# Nanobody mutations against a TIGR02444 family protein

The target was a TIGR02444 family protein from Pseudomonadota.

Target sequence: MRLAVFAAGTMLALVAQAQSAPSRYEFDRPQLLAQQLLWGVVHGVRLLGMACHRRGDQAAALAYVAWLDQQWPRIRAAERELSRHYFDREQVPMEAIDAALKLRPALERPDSELGEACATLPAALATPRYDLERYYQEKLKQ

Starting nanobody, numbered sequentially along the chain: QVQLVESGGGLVQVGGSLRLSCVVSGSVPRLFLMGWYRQAPGKRREMVADILDEVSIRYAGSVKGRFTISRDNAKKTSYLQMNNVKPEDTGVYYCRLGNSLSYWGQGTQVTVSS

Here is the predicted structure of the unmutated complex.
Amino acid sequence: MRLAVFAAGTMLALVAQAQSAPSRYEFDRPQLLAQQLLWGVVHGVRLLGMACHRRGDQAAALAYVAWLDQQWPRIRAAERELSRHYFDREQVPMEAIDAALKLRPALERPDSELGEACATLPAALATPRYDLERYYQEKLKQ
Amino acid sequence: QVQLVESGGGLVQVGGSLRLSCVVSGSVPRLFLMGWYRQAPGKRREMVADILDEVSIRYAGSVKGRFTISRDNAKKTSYLQMNNVKPEDTGVYYCRLGNSLSYWGQGTQVTVSS
């Protein structure tokens, strides 16, 4: 695991988590792999967004929710495909997909240490790097 | 065409209980951040409680331990259980849905009497 946790706050750590090579990823199926990797990004942003909400950072919480809503078509497509792949169902709880991909259930840092990450979250989510359709298409072509 | 309709308001005695409901209708198939706000006469609207998904809940300090927010996603409904109410809880209570846009209900009056 890369120790990029020191740079650019929580967003780089989330990408590093998604780039782990867990045994449950389908590396020889490009469409499925792209959705598995995308789910890792969604998972990490969700963990941070919820933590920022718990901290009382309303701007971060609202930015996270706006991002979810804007990205929902891509997230829903990944949810459907991963639900079918792992559970033979059209939809399962997001936590079930997280577990199937062996994603961590919580951030490594406590909520009290997330002030800077929460402060930067609104700006980070507004960048093209968190346009999930772009992310999906880039990963699909790799 | 998202609509939020609050209900359950009314007159309640100091120390009593009241349960508010907020039903979301329209074409919002996902409910991310649901909240309750209140506005007393002559004051600004303030957050009372909100719930992000089903796991991240916040309360204003003045209501912690007395109020409980919950949600039923199948019914597209948020609830605010108000226990041990005080005169300062008097006001109009508004439901909020926070997605890309914030949506607000029309409000329901709660009046706490001695």

All structures and binding outcomes here were predicted from modeled interfaces, and none was measured.

1. L52W, in CDR2, came out far behind the starting design in the prediction. The leucine had rested against the target's helical residues M50, H53 and Y64, whereas the tryptophan variant could not be placed reliably. An indole may have been too bulky for that space, though there were no new contacts to confirm it. The starting design remained the running best.

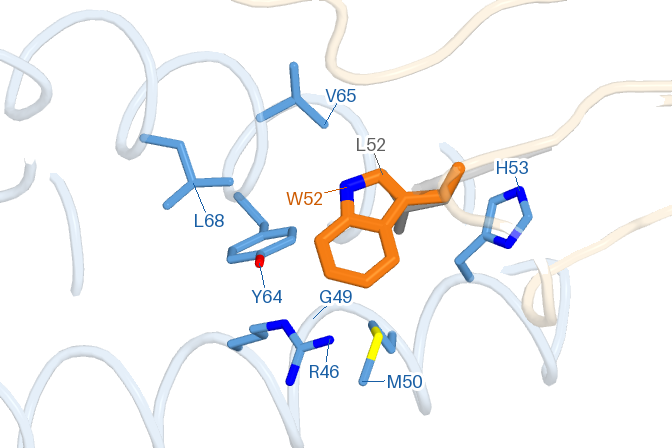
L52W laid onto the earlier pose, with the old side chain in gray, the new one in orange and target residues including M50, H53 and Y64 in blue. Throughout, dashed lines are the polar contacts of just the one model drawn; a bond that most other predictions lack is treated as absent in the text.

2. R30M, in CDR1, left predicted binding about the same and was not kept. Arginine and methionine both lay against target W72, suggesting that this contact relied on a long side chain more than on a positive charge.

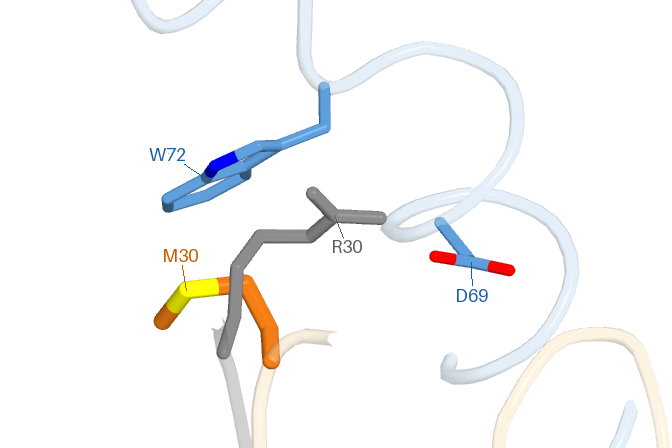
R30M beside target D69 and W72.

3. G98A, in CDR3, came out ahead in the prediction and became the running best. Glycine had only grazed target V65, and alanine lightly touched both L62 and V65. The larger change was in CDR1: binder L31 settled against target L68, D69 and W72, while binder F32 lost its packing with V65, L68 and D69. The added methyl may have restricted the backbone and favored a different seating of the loops.

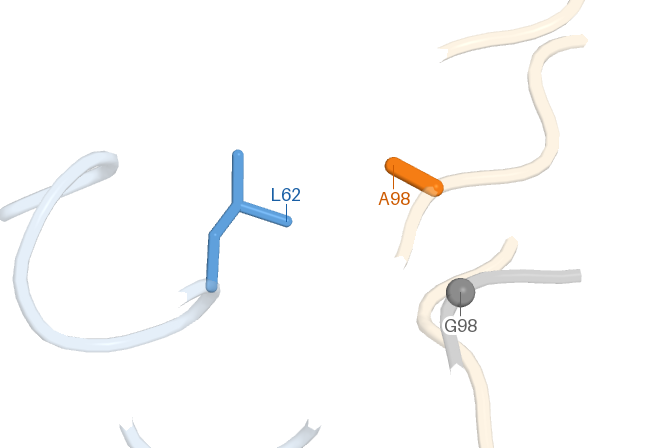
G98A beside target L62.

4. L31Y was expected to give a stronger binder and was carried forward with G98A. Leucine had contacted target L68, D69 and W72, with a backbone hydrogen bond to D69. Tyrosine lacked that bond but covered the same residues plus V65, and binder L52 gained contact with target M50. A broad aromatic ring probably suited this largely nonpolar helix face.

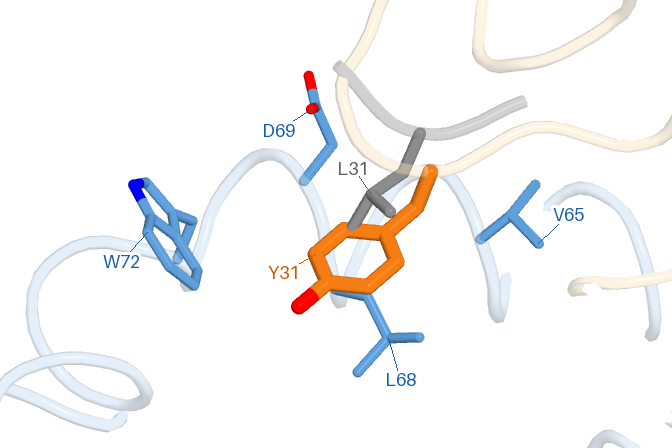
L31Y with target V65, L68, D69 and W72.

5. With R58K, in CDR2, the design fell behind the running best in the prediction. Arginine had lain along target H53, R54 and G56, where a helix gives way to a loop, and hydrogen-bonded to the H53 backbone. Lysine only skimmed these residues, and binder D50 lost its packing against target H53. Charge alone apparently could not replace the flat guanidinium group and its several hydrogen-bond donors.

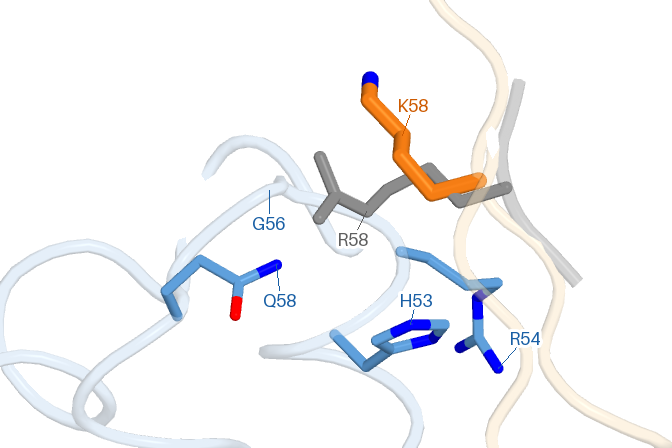
R58K with target H53, R54, G56 and Q58.

6. Y31S+I51L+L52D was expected to be a far weaker binder, and no dependable complex emerged. Binder Y31 had covered target V65, L68, D69 and W72, and binder L52 had met target M50, H53, Y64 and V65, while binder I51 hardly reached H53. Trading two packing side chains for small polar ones plausibly removed much of the nonpolar contact, but the three effects could not be separated.

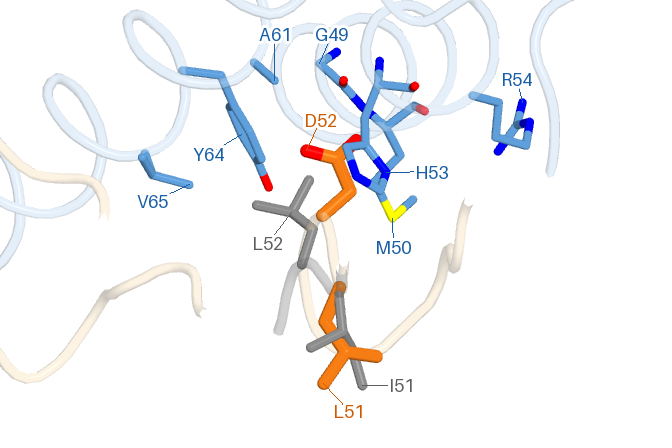
L52D and I51L laid onto the earlier pose, near target M50, H53, Y64 and V65.

7. Y31L+A98H+N99P came out far behind in the prediction. Of the tyrosine's partners, leucine retained only target L68. In CDR3, histidine pressed against target L62, and proline extended the asparagine's contact with target A66 to V65 and D69. Elsewhere, hydrogen bonds from binder R30 to target D69 and from binder R58 to target H53 disappeared, as did binder L33's contact with target L62. The added CDR3 packing seemed insufficient to offset these losses.

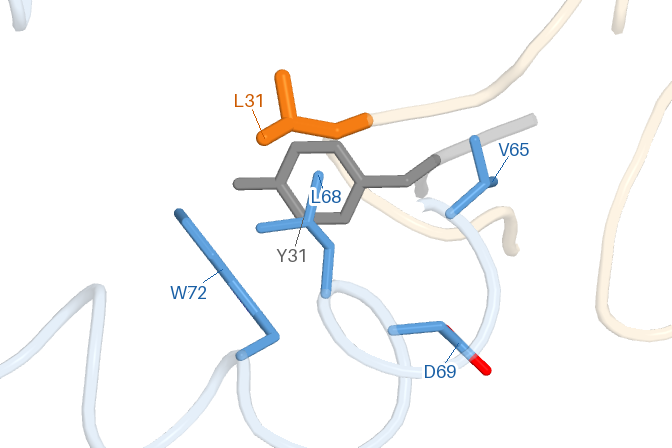
Y31L from this step, with target V65, L68, D69 and W72.

8. D53E, in CDR2, finished about level with the running best in the prediction and was not adopted at this step. Aspartate had scarcely reached target Y64. The longer glutamate hydrogen-bonded to it and lay against both Y64 and target M50. The contacts did not explain why this brought no gain.

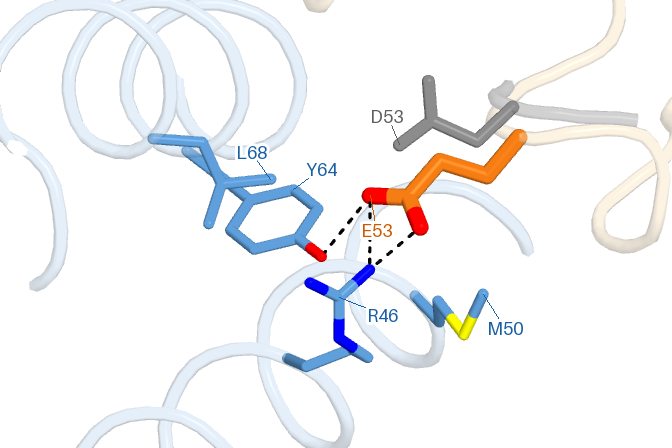
D53E with target R46, M50, Y64 and L68.

9. A weaker binder was expected from Y31L+L101S+S102D. Leucine held on to target L68, D69 and W72 but gave up V65, and binder L52 lost target M50. Binder positions 101 and 102 had no consistent target contact before or after. Reversal of step 4 was the simplest explanation, although the other two mutations could have affected the shape of CDR3.

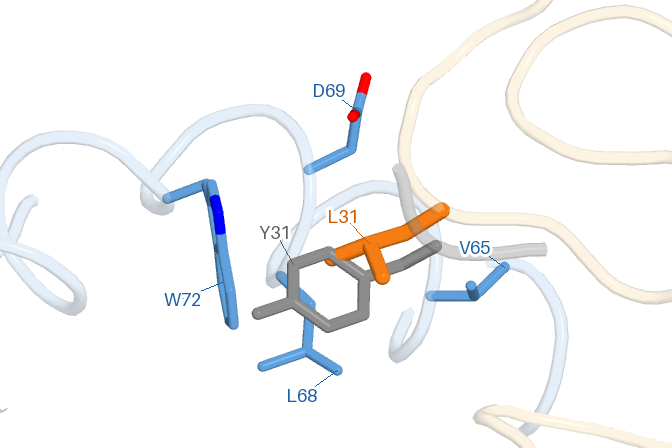
Y31L from this combination, beside target V65, L68, D69 and W72.

10. P29Y, in CDR1, came out behind in the prediction. Proline had only brushed target D69, while tyrosine leaned on D69 and W72. Binder Y31 lost target V65 and D69 and met M94, and binder R30 lost its backbone hydrogen bond to D69. New contacts from binder R58 to target Q58 and from binder N99 to target D69 did not compensate. The new ring may have displaced its neighbors from a more favorable arrangement.

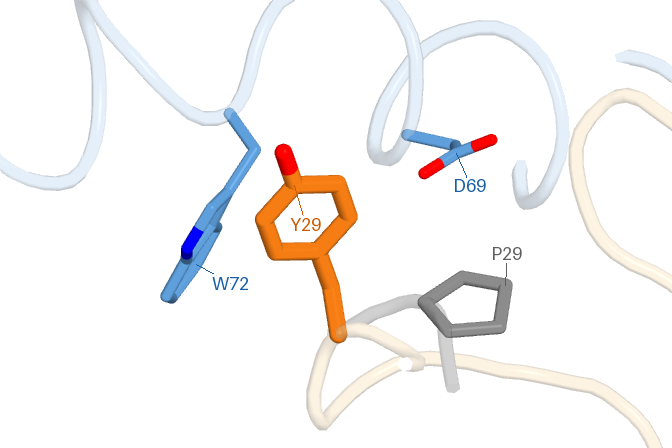
P29Y near target D69 and W72, with the old binder laid onto the new pose.

11. Y31H+D53E+S100R came out ahead in the prediction, and all three mutations joined G98A in the running best. Histidine preserved the ring contacts with target V65, L68, D69 and W72. Glutamate rested on target V65, whereas aspartate had only grazed Y64. Arginine, like serine, lightly touched target A66, and it also brushed Q70. Binder L52 gained target A61. A closer CDR2 fit may have helped, but no single mutation could be credited, and D53E alone had made no clear difference.

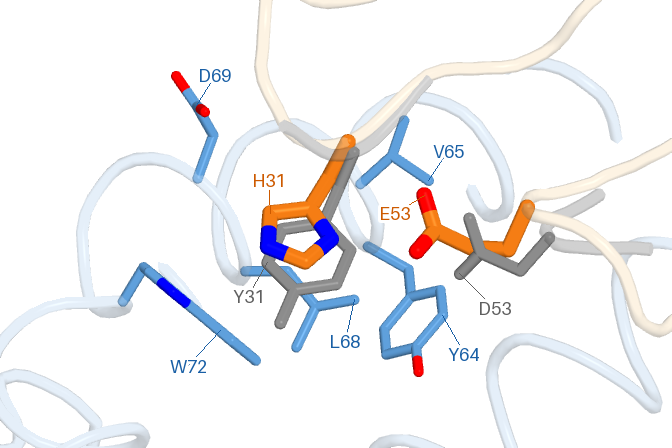
Y31H and D53E with target Y64, V65, L68, D69 and W72.

12. R58T was expected to make a far weaker binder than the new running best. Threonine kept the hydrogen bond to the backbone of target H53 but lost the arginine's packing along H53, R54 and G56. Binder L52 also lost target A61, and binder N99 shifted from target A66 to V65. The hydrogen bond was apparently not enough without the long side chain.

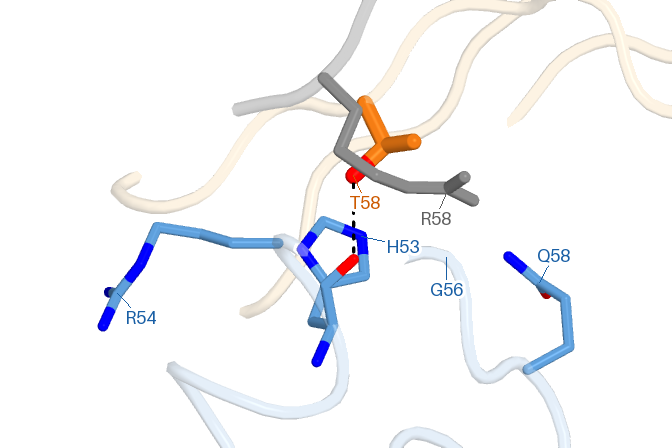
R58T with target H53, R54, G56 and Q58.

13. L52F put the design far behind in the prediction. Leucine had bridged target M50, H53, A61, Y64 and V65, but phenylalanine met only the last two. Binder H31 and E53 both lost target V65, although H31 gained a backbone hydrogen bond to target D69. As with tryptophan, a rigid ring seemed to fit poorly here despite being hydrophobic.

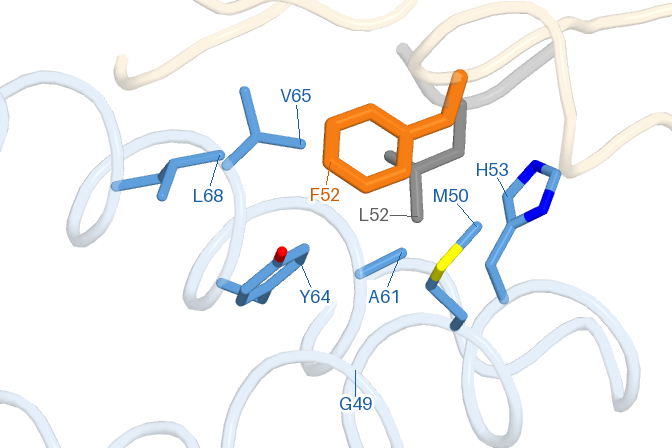
L52F among target M50, H53, A61, Y64 and V65.

14. For L52H, the expectation was a far weaker binder. Histidine retained the leucine's partners except target M50 and added a hydrogen bond to the backbone of target A61. However, binder H31 and E53 lost target V65, and the binder's framework residue Y37 lost its hydrogen bond to target Q58. The new bond probably did not repay the cost of placing a flat, polar ring in a mostly nonpolar site.

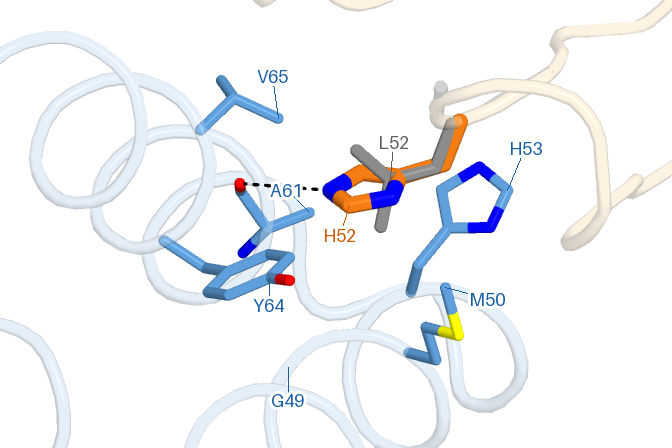
L52H among target M50, H53, A61, Y64 and V65.

15. L52E landed far behind the running best in the prediction. Glutamate contacted target H53, Y64 and V65 but no longer M50 or A61. Binder L33 gained target H53, while binder E53 lost target V65 and binder R96 lost its hydrogen bond to target Q58. Stripping water from a carboxylate is costly, which may explain the poor result in this setting.

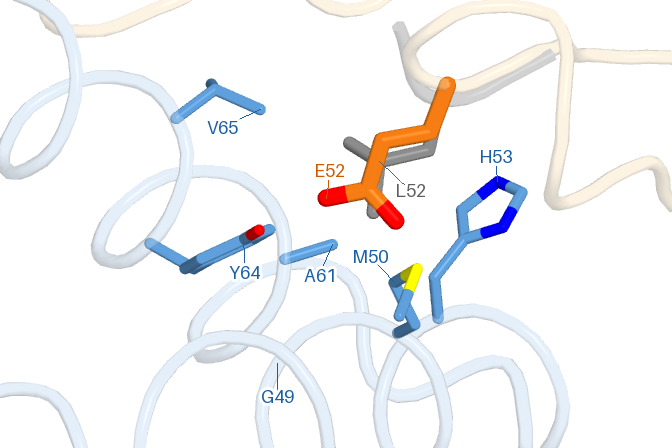
L52E among target M50, H53, A61, Y64 and V65.

16. R58A was expected to be a weaker binder. Alanine still met target H53 but lost R54, G56 and the backbone hydrogen bond. Binder R30 lost its bond to target D69, and binder H31 and L52 lost target V65 and A61, respectively, although binder R100 settled onto target A66 and Q70. This again pointed to a need for arginine's reach and shape. The contacts did not clearly explain why alanine cost less than threonine.

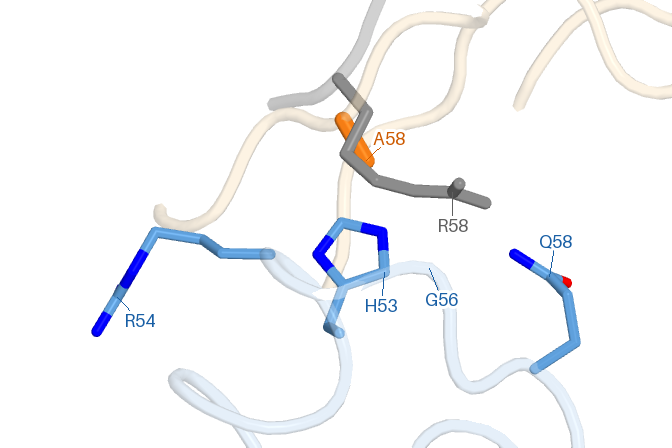
R58A with target H53, R54, G56 and Q58.

17. F32Q+L52F+R96S came out far behind in the prediction, with no trustworthy placement on the target. Beforehand, binder F32 had only skimmed target V65, binder L52 had filled the site around target H53 and Y64, and binder R96 had hydrogen-bonded to target Q58. L52F alone had already caused a large drop, so this step revealed little about the other two mutations.

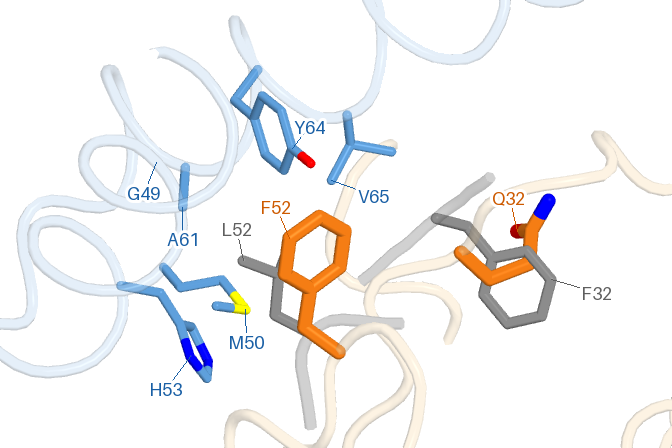
L52F and F32Q laid onto the earlier pose, near target M50, H53, A61, Y64 and V65.

18. L52I made little difference to predicted binding, and leucine was retained. Isoleucine contacted target H53, Y64 and V65 without M50 or A61. Binder H31 and E53 lost target V65 and binder Y37 lost its bond to target Q58, while H31 gained a backbone hydrogen bond to target D69. Glutamate at position 52 had touched the same residues and fared far worse, suggesting that aliphatic character mattered more than the exact set of neighbors.

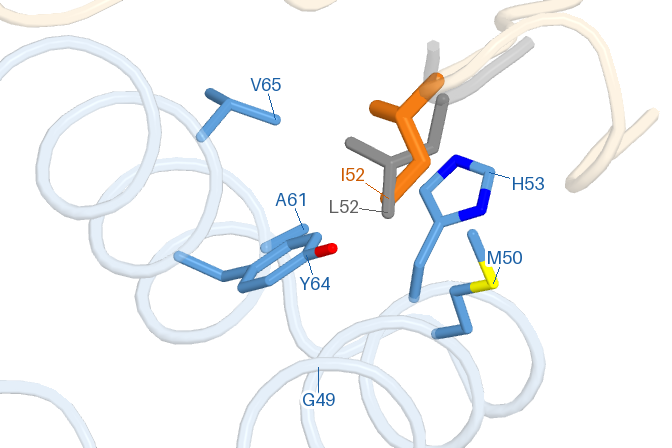
L52I among target M50, H53, A61, Y64 and V65.

The best design overall came from step 11 and carried L31H+D53E+G98A+S100R relative to the start. It came out far ahead of the starting nanobody in the prediction, with a confidently modeled interface.

Final sequence: QVQLVESGGGLVQVGGSLRLSCVVSGSVPRHFLMGWYRQAPGKRREMVADILEEVSIRYAGSVKGRFTISRDNAKKTSYLQMNNVKPEDTGVYYCRLANRLSYWGQGTQVTVSS

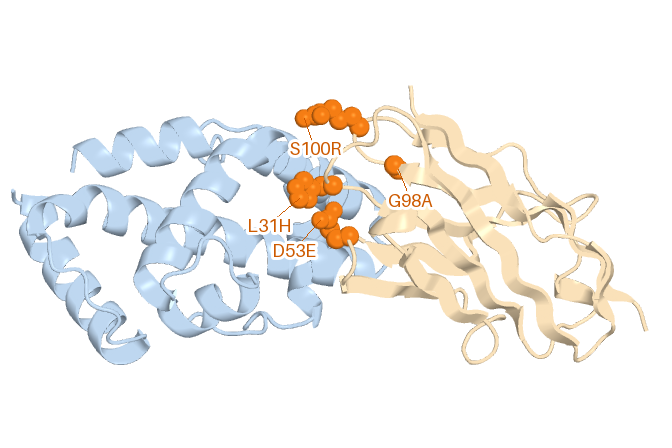
The final complex, with the target in pale blue, the binder in pale orange and side chains that differ from the start as orange spheres.

Against this target, the predictions favored a medium-sized aliphatic side chain at binder position 52, facing target M50, H53, A61, Y64 and V65. Leucine and isoleucine served about equally. They favored arginine at binder position 58, along target H53, R54 and G56, and a ring at binder position 31, across target V65, L68, D69 and W72. Tyrosine beat leucine there, while histidine was tested only in combination. Alanine was preferred to glycine at binder position 98, next to target L62.

The final model also had hydrogen bonds from binder D50 and S56 to target H53, from binder Y37 and R96 to target Q58, and from the backbone of binder R30 to target D69, though their individual worth was not isolated. The predictions argued against rings or acidic side chains at binder position 52, against lysine, threonine or alanine at 58, and against tyrosine at 29. New contacts often failed to help when they came at the expense of those made by binder positions 31, 52 and 58.